Shaping a minibinder for a bacterial NTF2 family protein

The target is a bacterial protein of the nuclear transport factor 2 (NTF2) family, possibly a single domain of it. Its binding site combines a helix, parts of several strands and long, proline-rich loops.

Target sequence: MTALDDLLATEAIRLLKARYFRAMDTKDWNLLADVFCEDAFCDYTQAMTDPATPPPSGAAQAEGEHLLQGRAAIIAYISAGLTPLRSVHQGFMPEITVTGPDTASAIWPMADRLTLPPDSPVAEIHGYGHYHETYRKVAGQWKIATLRLTRLRVAHVPG

Starting minibinder, 83 residues: GKSPEEKKEIEEKVEKLAELMDENKPDTLKLVKKYLEKHKKAKTPEERDKVLEAFGKDLRKIQGGSPSPIMMYLLIDTFSQLN

This is the structural model for those sequences.
Amino acid sequence: MTALDDLLATEAIRLLKARYFRAMDTKDWNLLADVFCEDAFCDYTQAMTDPATPPPSGAAQAEGEHLLQGRAAIIAYISAGLTPLRSVHQGFMPEITVTGPDTASAIWPMADRLTLPPDSPVAEIHGYGHYHETYRKVAGQWKIATLRLTRLRVAHVPG
Amino acid sequence: GKSPEEKKEIEEKVEKLAELMDENKPDTLKLVKKYLEKHKKAKTPEERDKVLEAFGKDLRKIQGGSPSPIMMYLLIDTFSQLN
Repeated sequence: MTALDDLLATEAIRLLKARYFRAMDTKDWNLLADVFCEDAFCDYTQAMTDPATPPPSGAAQAEGEHLLQGRAAIIAYISAGLTPLRSVHQGFMPEITVTGPDTASAIWPMADRLTLPPDSPVAEIHGYGHYHETYRKVAGQWKIATLRLTRLRVAHVPG
Repeated sequence: GKSPEEKKEIEEKVEKLAELMDENKPDTLKLVKKYLEKHKKAKTPEERDKVLEAFGKDLRKIQGGSPSPIMMYLLIDTFSQLN
């Protein structure tokens, strides 16, 4: 395709990811659902764990536990995780590659800060890492097709 | 390892996290108290790991629907500090 088509797709994907962050942090689950392909897949298996600290035995994941197939499962997972918390998720300058007329991929550096309910023994969780994503253009609109969150650091701030 | 005072502090943190997960239902706190007693009776690291594994499985069962994976991880991680 043309260079102009690639730039337009790149800009549309930046706007798409901005809506993803806003939807999560304002708990607008209808907006968040609209960001994903119906058959989207999310891999959150690394989301809670600092890479230098193995998870404890009881937190060992059941097969498929943090692998979410389909938009409805993804929204249920994210909303359950964030509803009791106040969250800020921020993305930074991405590496976006348009791979075809209706396909693209990106790597987003990201940070999140989660505030737990009052009186929690952990007051905040700070995470740093990357979103690894693919996108499909569906009925003229770019949507997230796959997402994997990887971590460089996860820190707990005591209450 | 930990002193009795340190263990009691960790137990209180675990109970507080369970209360926050329950909001209006004490099912998580009841489960935590059951497994804290089992953990006190465990005599080896292997037994303590098995208690923690069983706790994680039972916690997933009582959190009907989609429990907060973040709160669940934090509860289990805090409990594991007793190992």

All structures and outcomes here come from computation, not experiment. Each variant makes its swaps in the parent sequence, the best binder so far.

L20V+R60F changes a leucine resting on the target's S120 and an arginine that salt-bridges E65 and hydrogen-bonds to the G58 backbone. Is binding then more or less avid? Less, the prediction says. V20 shifts to the target's P117, while F60 still touches E65 but can make neither polar bond, a likely cost.

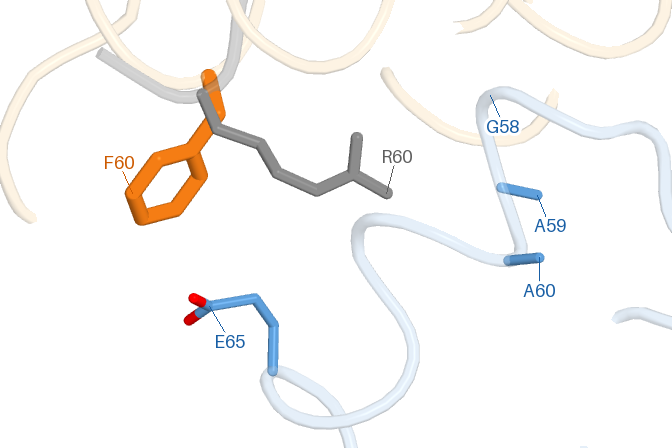
R60F beside the target's G58, A59, A60 and E65, with the old side chain gray, the new one orange and target residues blue. In every panel, a dashed line is a polar contact in that particular model; the description keeps to bonds found in a majority of the models.

Is L74M+I76V an improvement, given that L74 lies against the target's L116 and V122, and I76 against G58 and A59? No, it is a predicted step backward. V76 keeps its partners, but M74 trades L116 for I125 and H156, perhaps a poorer fit.

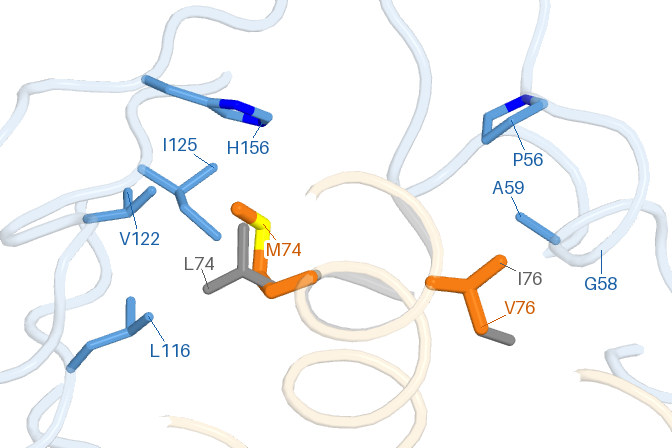
L74M and I76V with the target's P56, G58, A59, L116, V122, I125 and H156.

Suppose L17K+M72T replaces a leucine on the target's P121 and a methionine grazing E65. An upgrade? No, a large computed downgrade, with no reliable bound structure. A charge may be unwelcome against the proline ring.

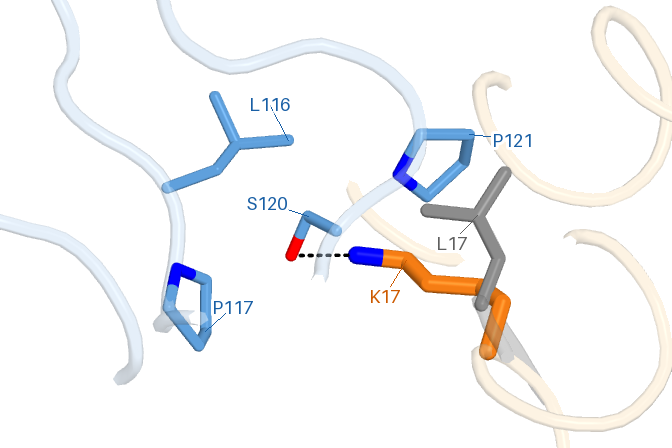
L17K near the target's L116, P117, S120 and P121.

Would P67I+I76Y raise or lower binding, when P67 only brushes the target's A80 and I76 covers G58 and A59? Lower it, the model suggests. Y76 reaches the target's P56 and bonds to the A59 backbone, but the binder's E53, R60 and Y73 lose contacts along that loop. The ring may crowd it.

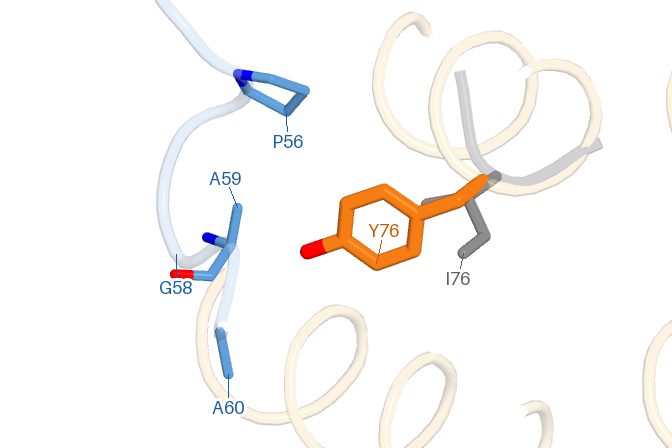
I76Y with the target's P56, G58, A59 and A60.

K16 leans on the target's D119 and P121, and G56 skims G58. After K16N+G56N, is binding more or less avid? Less, by prediction. N56 bonds to the target's G58 and A60 backbone, apparently displacing the binder's R60 from G58, and the shorter N16 hardly reaches D119.

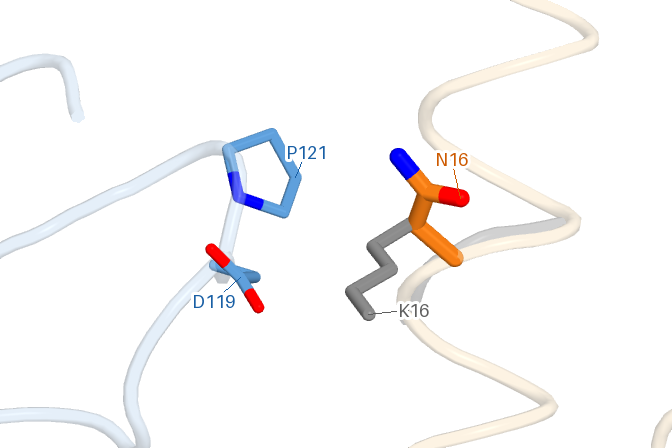
K16N beside the target's D119 and P121.

Does M71W+Y73F improve on the parent sequence, where M71 grazes the target's P84, L85 and L116, and Y73 sits on M48 and A59? No, it is a large predicted step backward. Both new rings gain contacts, yet the binder's S68 and P69 lose hold of the target's G81. Tryptophan's bulk may shift the helix.

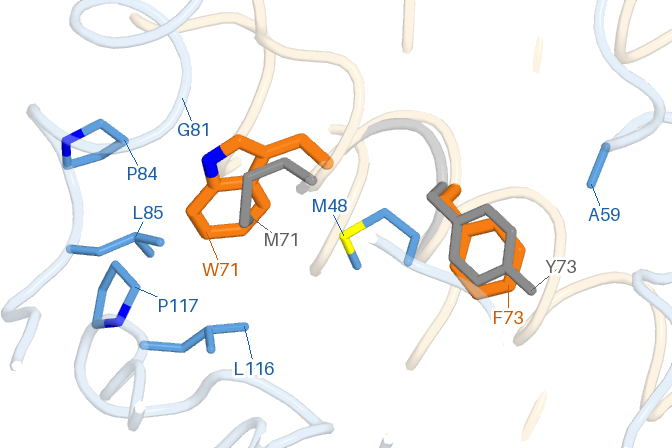
M71W and Y73F among the target's M48, A59, G81, P84, L85, L116 and P117.

Suppose we try S68F+I70M, where S68 bonds to the target's G81 backbone and I70 nestles against G81, L85 and L114. An upgrade? No, a modelled downgrade. F68 meets the target's P84 and M70 lies against M48, L114 and I125. Both leave G81, and the lost hydrogen bond probably matters.

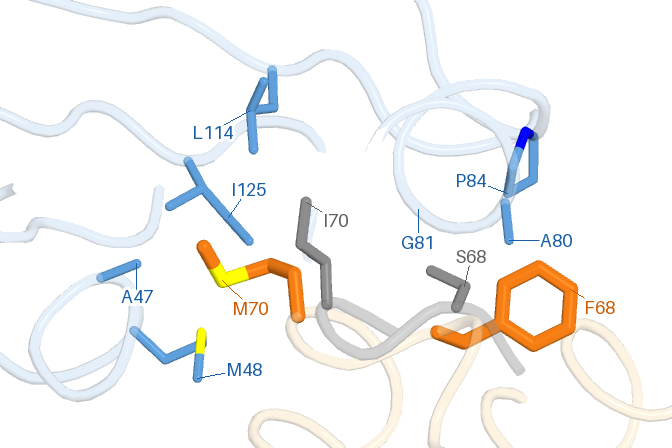
S68F and I70M with the target's A47, M48, A80, G81, P84, L114 and I125.

Would I70V+L74W raise or lower binding, changing that same isoleucine and the leucine on the target's L116 and V122? Lower it, the calculation says. V70 trades G81 for M48, and W74 keeps only V122, suggesting that bigger need not fit better.

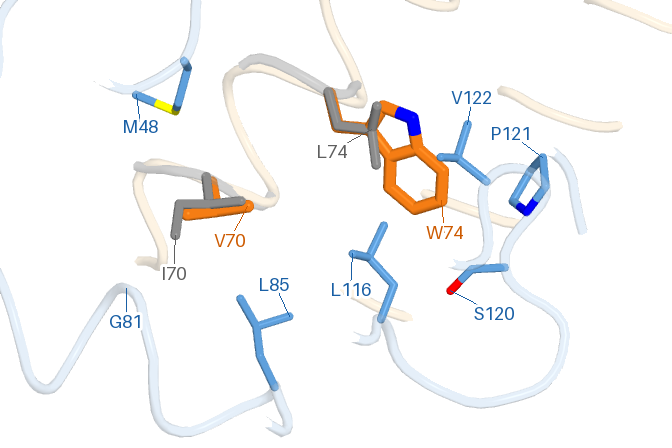
I70V and L74W with the target's M48, G81, L85, L116, S120, P121 and V122.

R60Y+I70A replaces the arginine paired with the target's E65 and the isoleucine on G81, L85 and L114. More or less avid? Far less, as modelled. Y60 touches the target's A62 and E65 without a salt bridge, and A70 reaches only M48. A charge pair and hydrophobic burial seem to go together here.

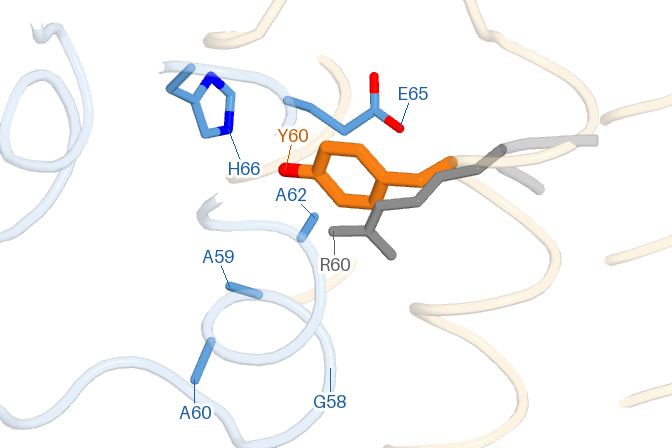
R60Y near the target's G58, A59, A60, A62, E65 and H66.

Is K13L+Y73I an improvement, with K13 lying on the target's P121 and Y73 on M48 and A59? No, it is a big computed step backward. No trustworthy complex emerges, so contacts cannot tell us why.

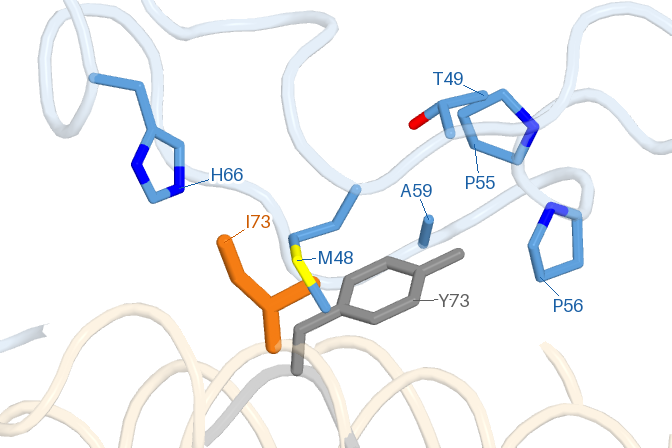
Y73I with the target's M48, T49, P55, P56, A59 and H66.

Suppose S68L+L74K replaces the serine bonded to the target's G81 and the leucine on L116 and V122. An upgrade? No, a steep predicted downgrade. L68 moves to the target's A59 and E65, and the binder's P69 leaves Y77 and G81. K74 bonds to the target's H156, but a charge in this greasy patch is probably costly.

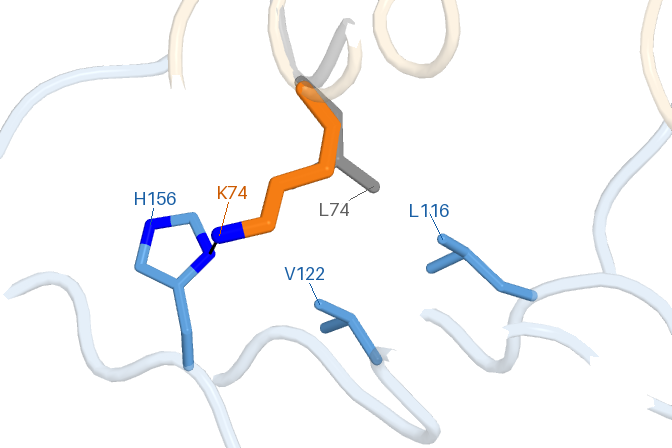
L74K beside the target's L116, V122 and H156.

Would L52Q+Y73L raise or lower binding, when L52 skims the target's P56, S57 and G58, and Y73 covers M48 and A59? Lower it, the prediction runs. Q52 settles on G58 and L73 trades A59 for H66. The binder's R60 and S68 lose their bonds to the target's backbone, hinting at a shifted seat.

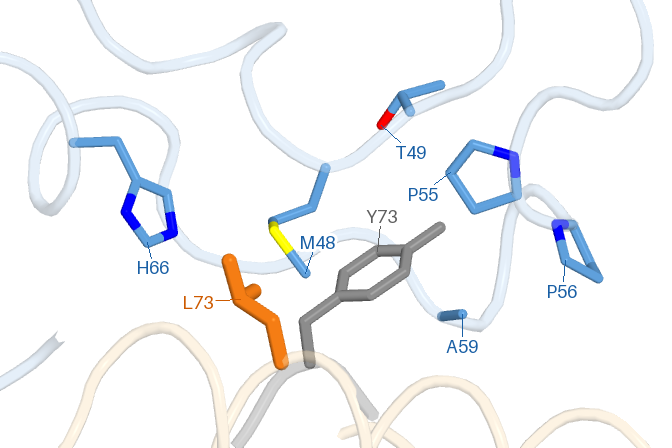
Y73L with the target's M48, T49, P55, P56, A59 and H66.

K13F+I70T alters the lysine on the target's P121 and the isoleucine on G81, L85 and L114. More or less avid? Much less, by computation. F13 adds the target's V122, but T70 touches only M48 and L85, and the same backbone bonds vanish. Threonine may be too small and polar.

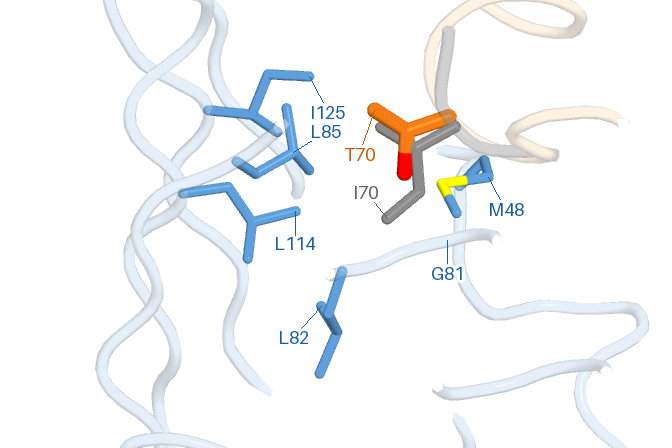
I70T among the target's M48, G81, L82, L85, L114 and I125.

Is I70D+I76L an improvement, replacing the isoleucines on the target's L85 patch and on G58 and A59? No, it is a large predicted step backward, without a dependable bound structure. Burying a carboxylate among nonpolar residues is a plausible cause.

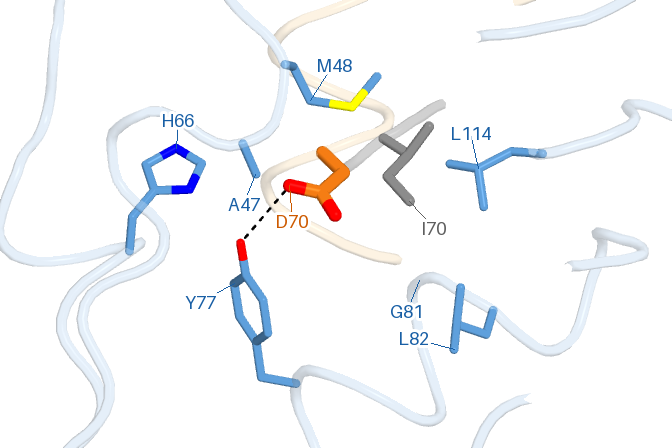
I70D with the target's A47, M48, H66, Y77, G81, L82 and L114.

Suppose E53D+M72A shortens a glutamate on the target's S57 and a methionine grazing E65. An upgrade? Yes, a predicted upgrade, and this becomes the parent sequence. D53 only brushes the target's G58, A59 and A60, and A72 makes no lasting contact, but the binder's R60 gains a bond to the A60 backbone. Trimming may let the loop settle, although that bond also appears in losing variants.

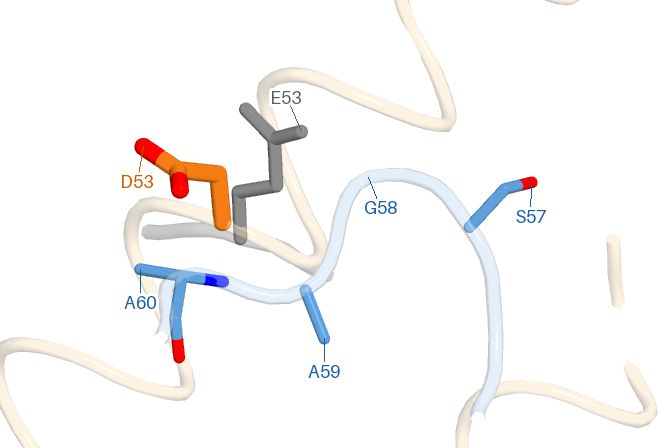
E53D beside the target's S57, G58, A59 and A60.

Would L17M+Y35K raise or lower binding, with L17 on the target's P121 and Y35 making no stable contact? Lower it sharply, the model says. M17 still meets P121 and K35 stays clear of the target, so the contacts offer no explanation. The binder's own fold might suffer.

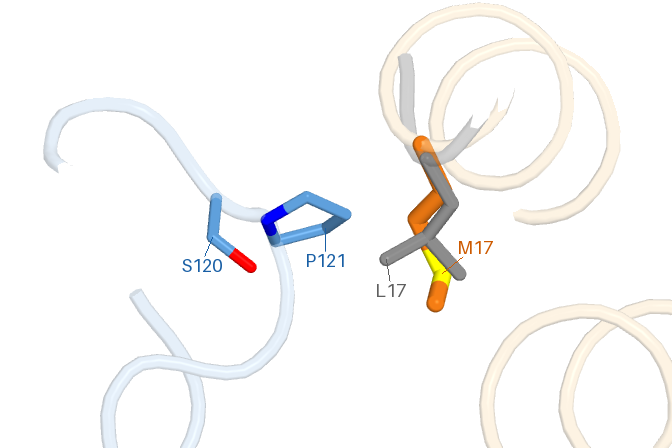
L17M near the target's S120 and P121.

D53E+S68F changes the aspartate skimming the target's G58, A59 and A60, and the serine now bonded to the A80 backbone. More or less avid? Less, as computed. E53 returns to the target's S57, while F68 merely grazes M48, E65 and H66. Losing the serine's hydrogen bond again looks costly.

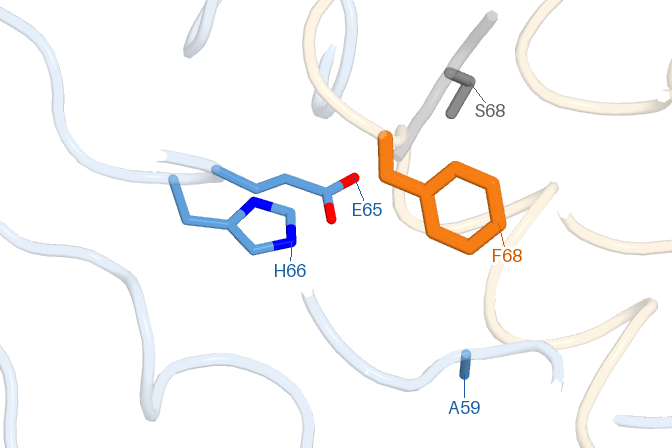
S68F with the target's A59, E65 and H66, the old binder laid onto the new pose.

Does P67I+S68N improve on the parent sequence, where P67 has no regular partner and S68 bonds to the target's A80 backbone? Yes, a predicted improvement, and both swaps stay. I67 just brushes A80, while N68 bonds to the backbone of both A80 and G81. The binder's D49 and L52 also engage the target's S57. The amide is an appealing explanation, though neither swap was tried alone.

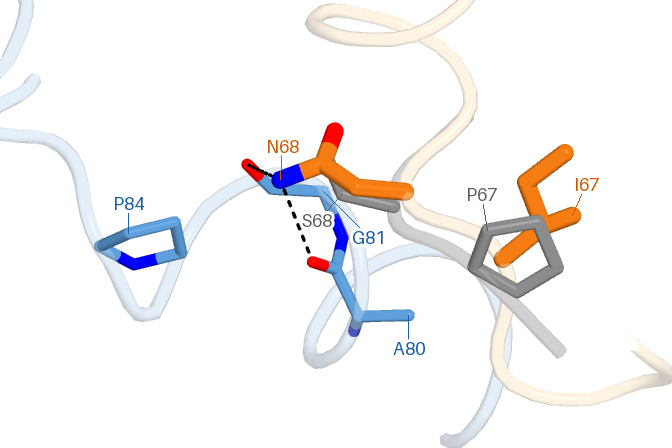
P67I and S68N with the target's A80, G81 and P84.

The best design therefore carries E53D+M72A+P67I+S68N. It is predicted to bind far better than the start, with a confidently modelled interface.

Final sequence: GKSPEEKKEIEEKVEKLAELMDENKPDTLKLVKKYLEKHKKAKTPEERDKVLDAFGKDLRKIQGGSINPIMAYLLIDTFSQLN

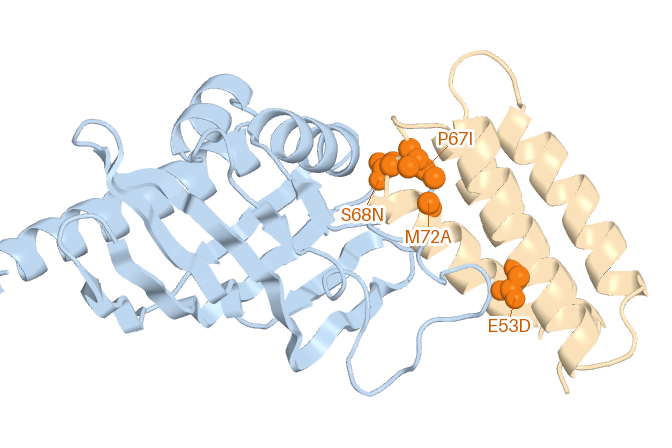
The final complex, with the target pale blue, the binder pale orange and side chains that differ from the start as orange spheres.

What does this target want? Because swaps came in pairs, single-position lessons are inferences. The predictions favor a hydrophobic core on the binder's last helix: P69 on the target's Y77 and G81, I70 on G81 and L85, Y73 on M48, P56 and A59, L74 on L116, V122, I125 and H156, and I76 on G58 and A59. Every variant altering binder position 70, 73, 74 or 76 fared worse, even with conservative swaps. The binder's K13, K16, L17 and L20 are likewise best kept against the target's D119 to P121 loop.

Around that core, the predictions favor polar anchors: arginine at binder position 60 for the target's E65 and nearby backbone, asparagine at 68 for the A80 and G81 backbone, and aspartates at 49 and 53 for S57 and G58, together with a small alanine at binder position 72. They disfavor charges in the hydrophobic patches, greasy replacements for the anchors at 60 and 68, and bulky rings that add contacts while dislodging existing ones.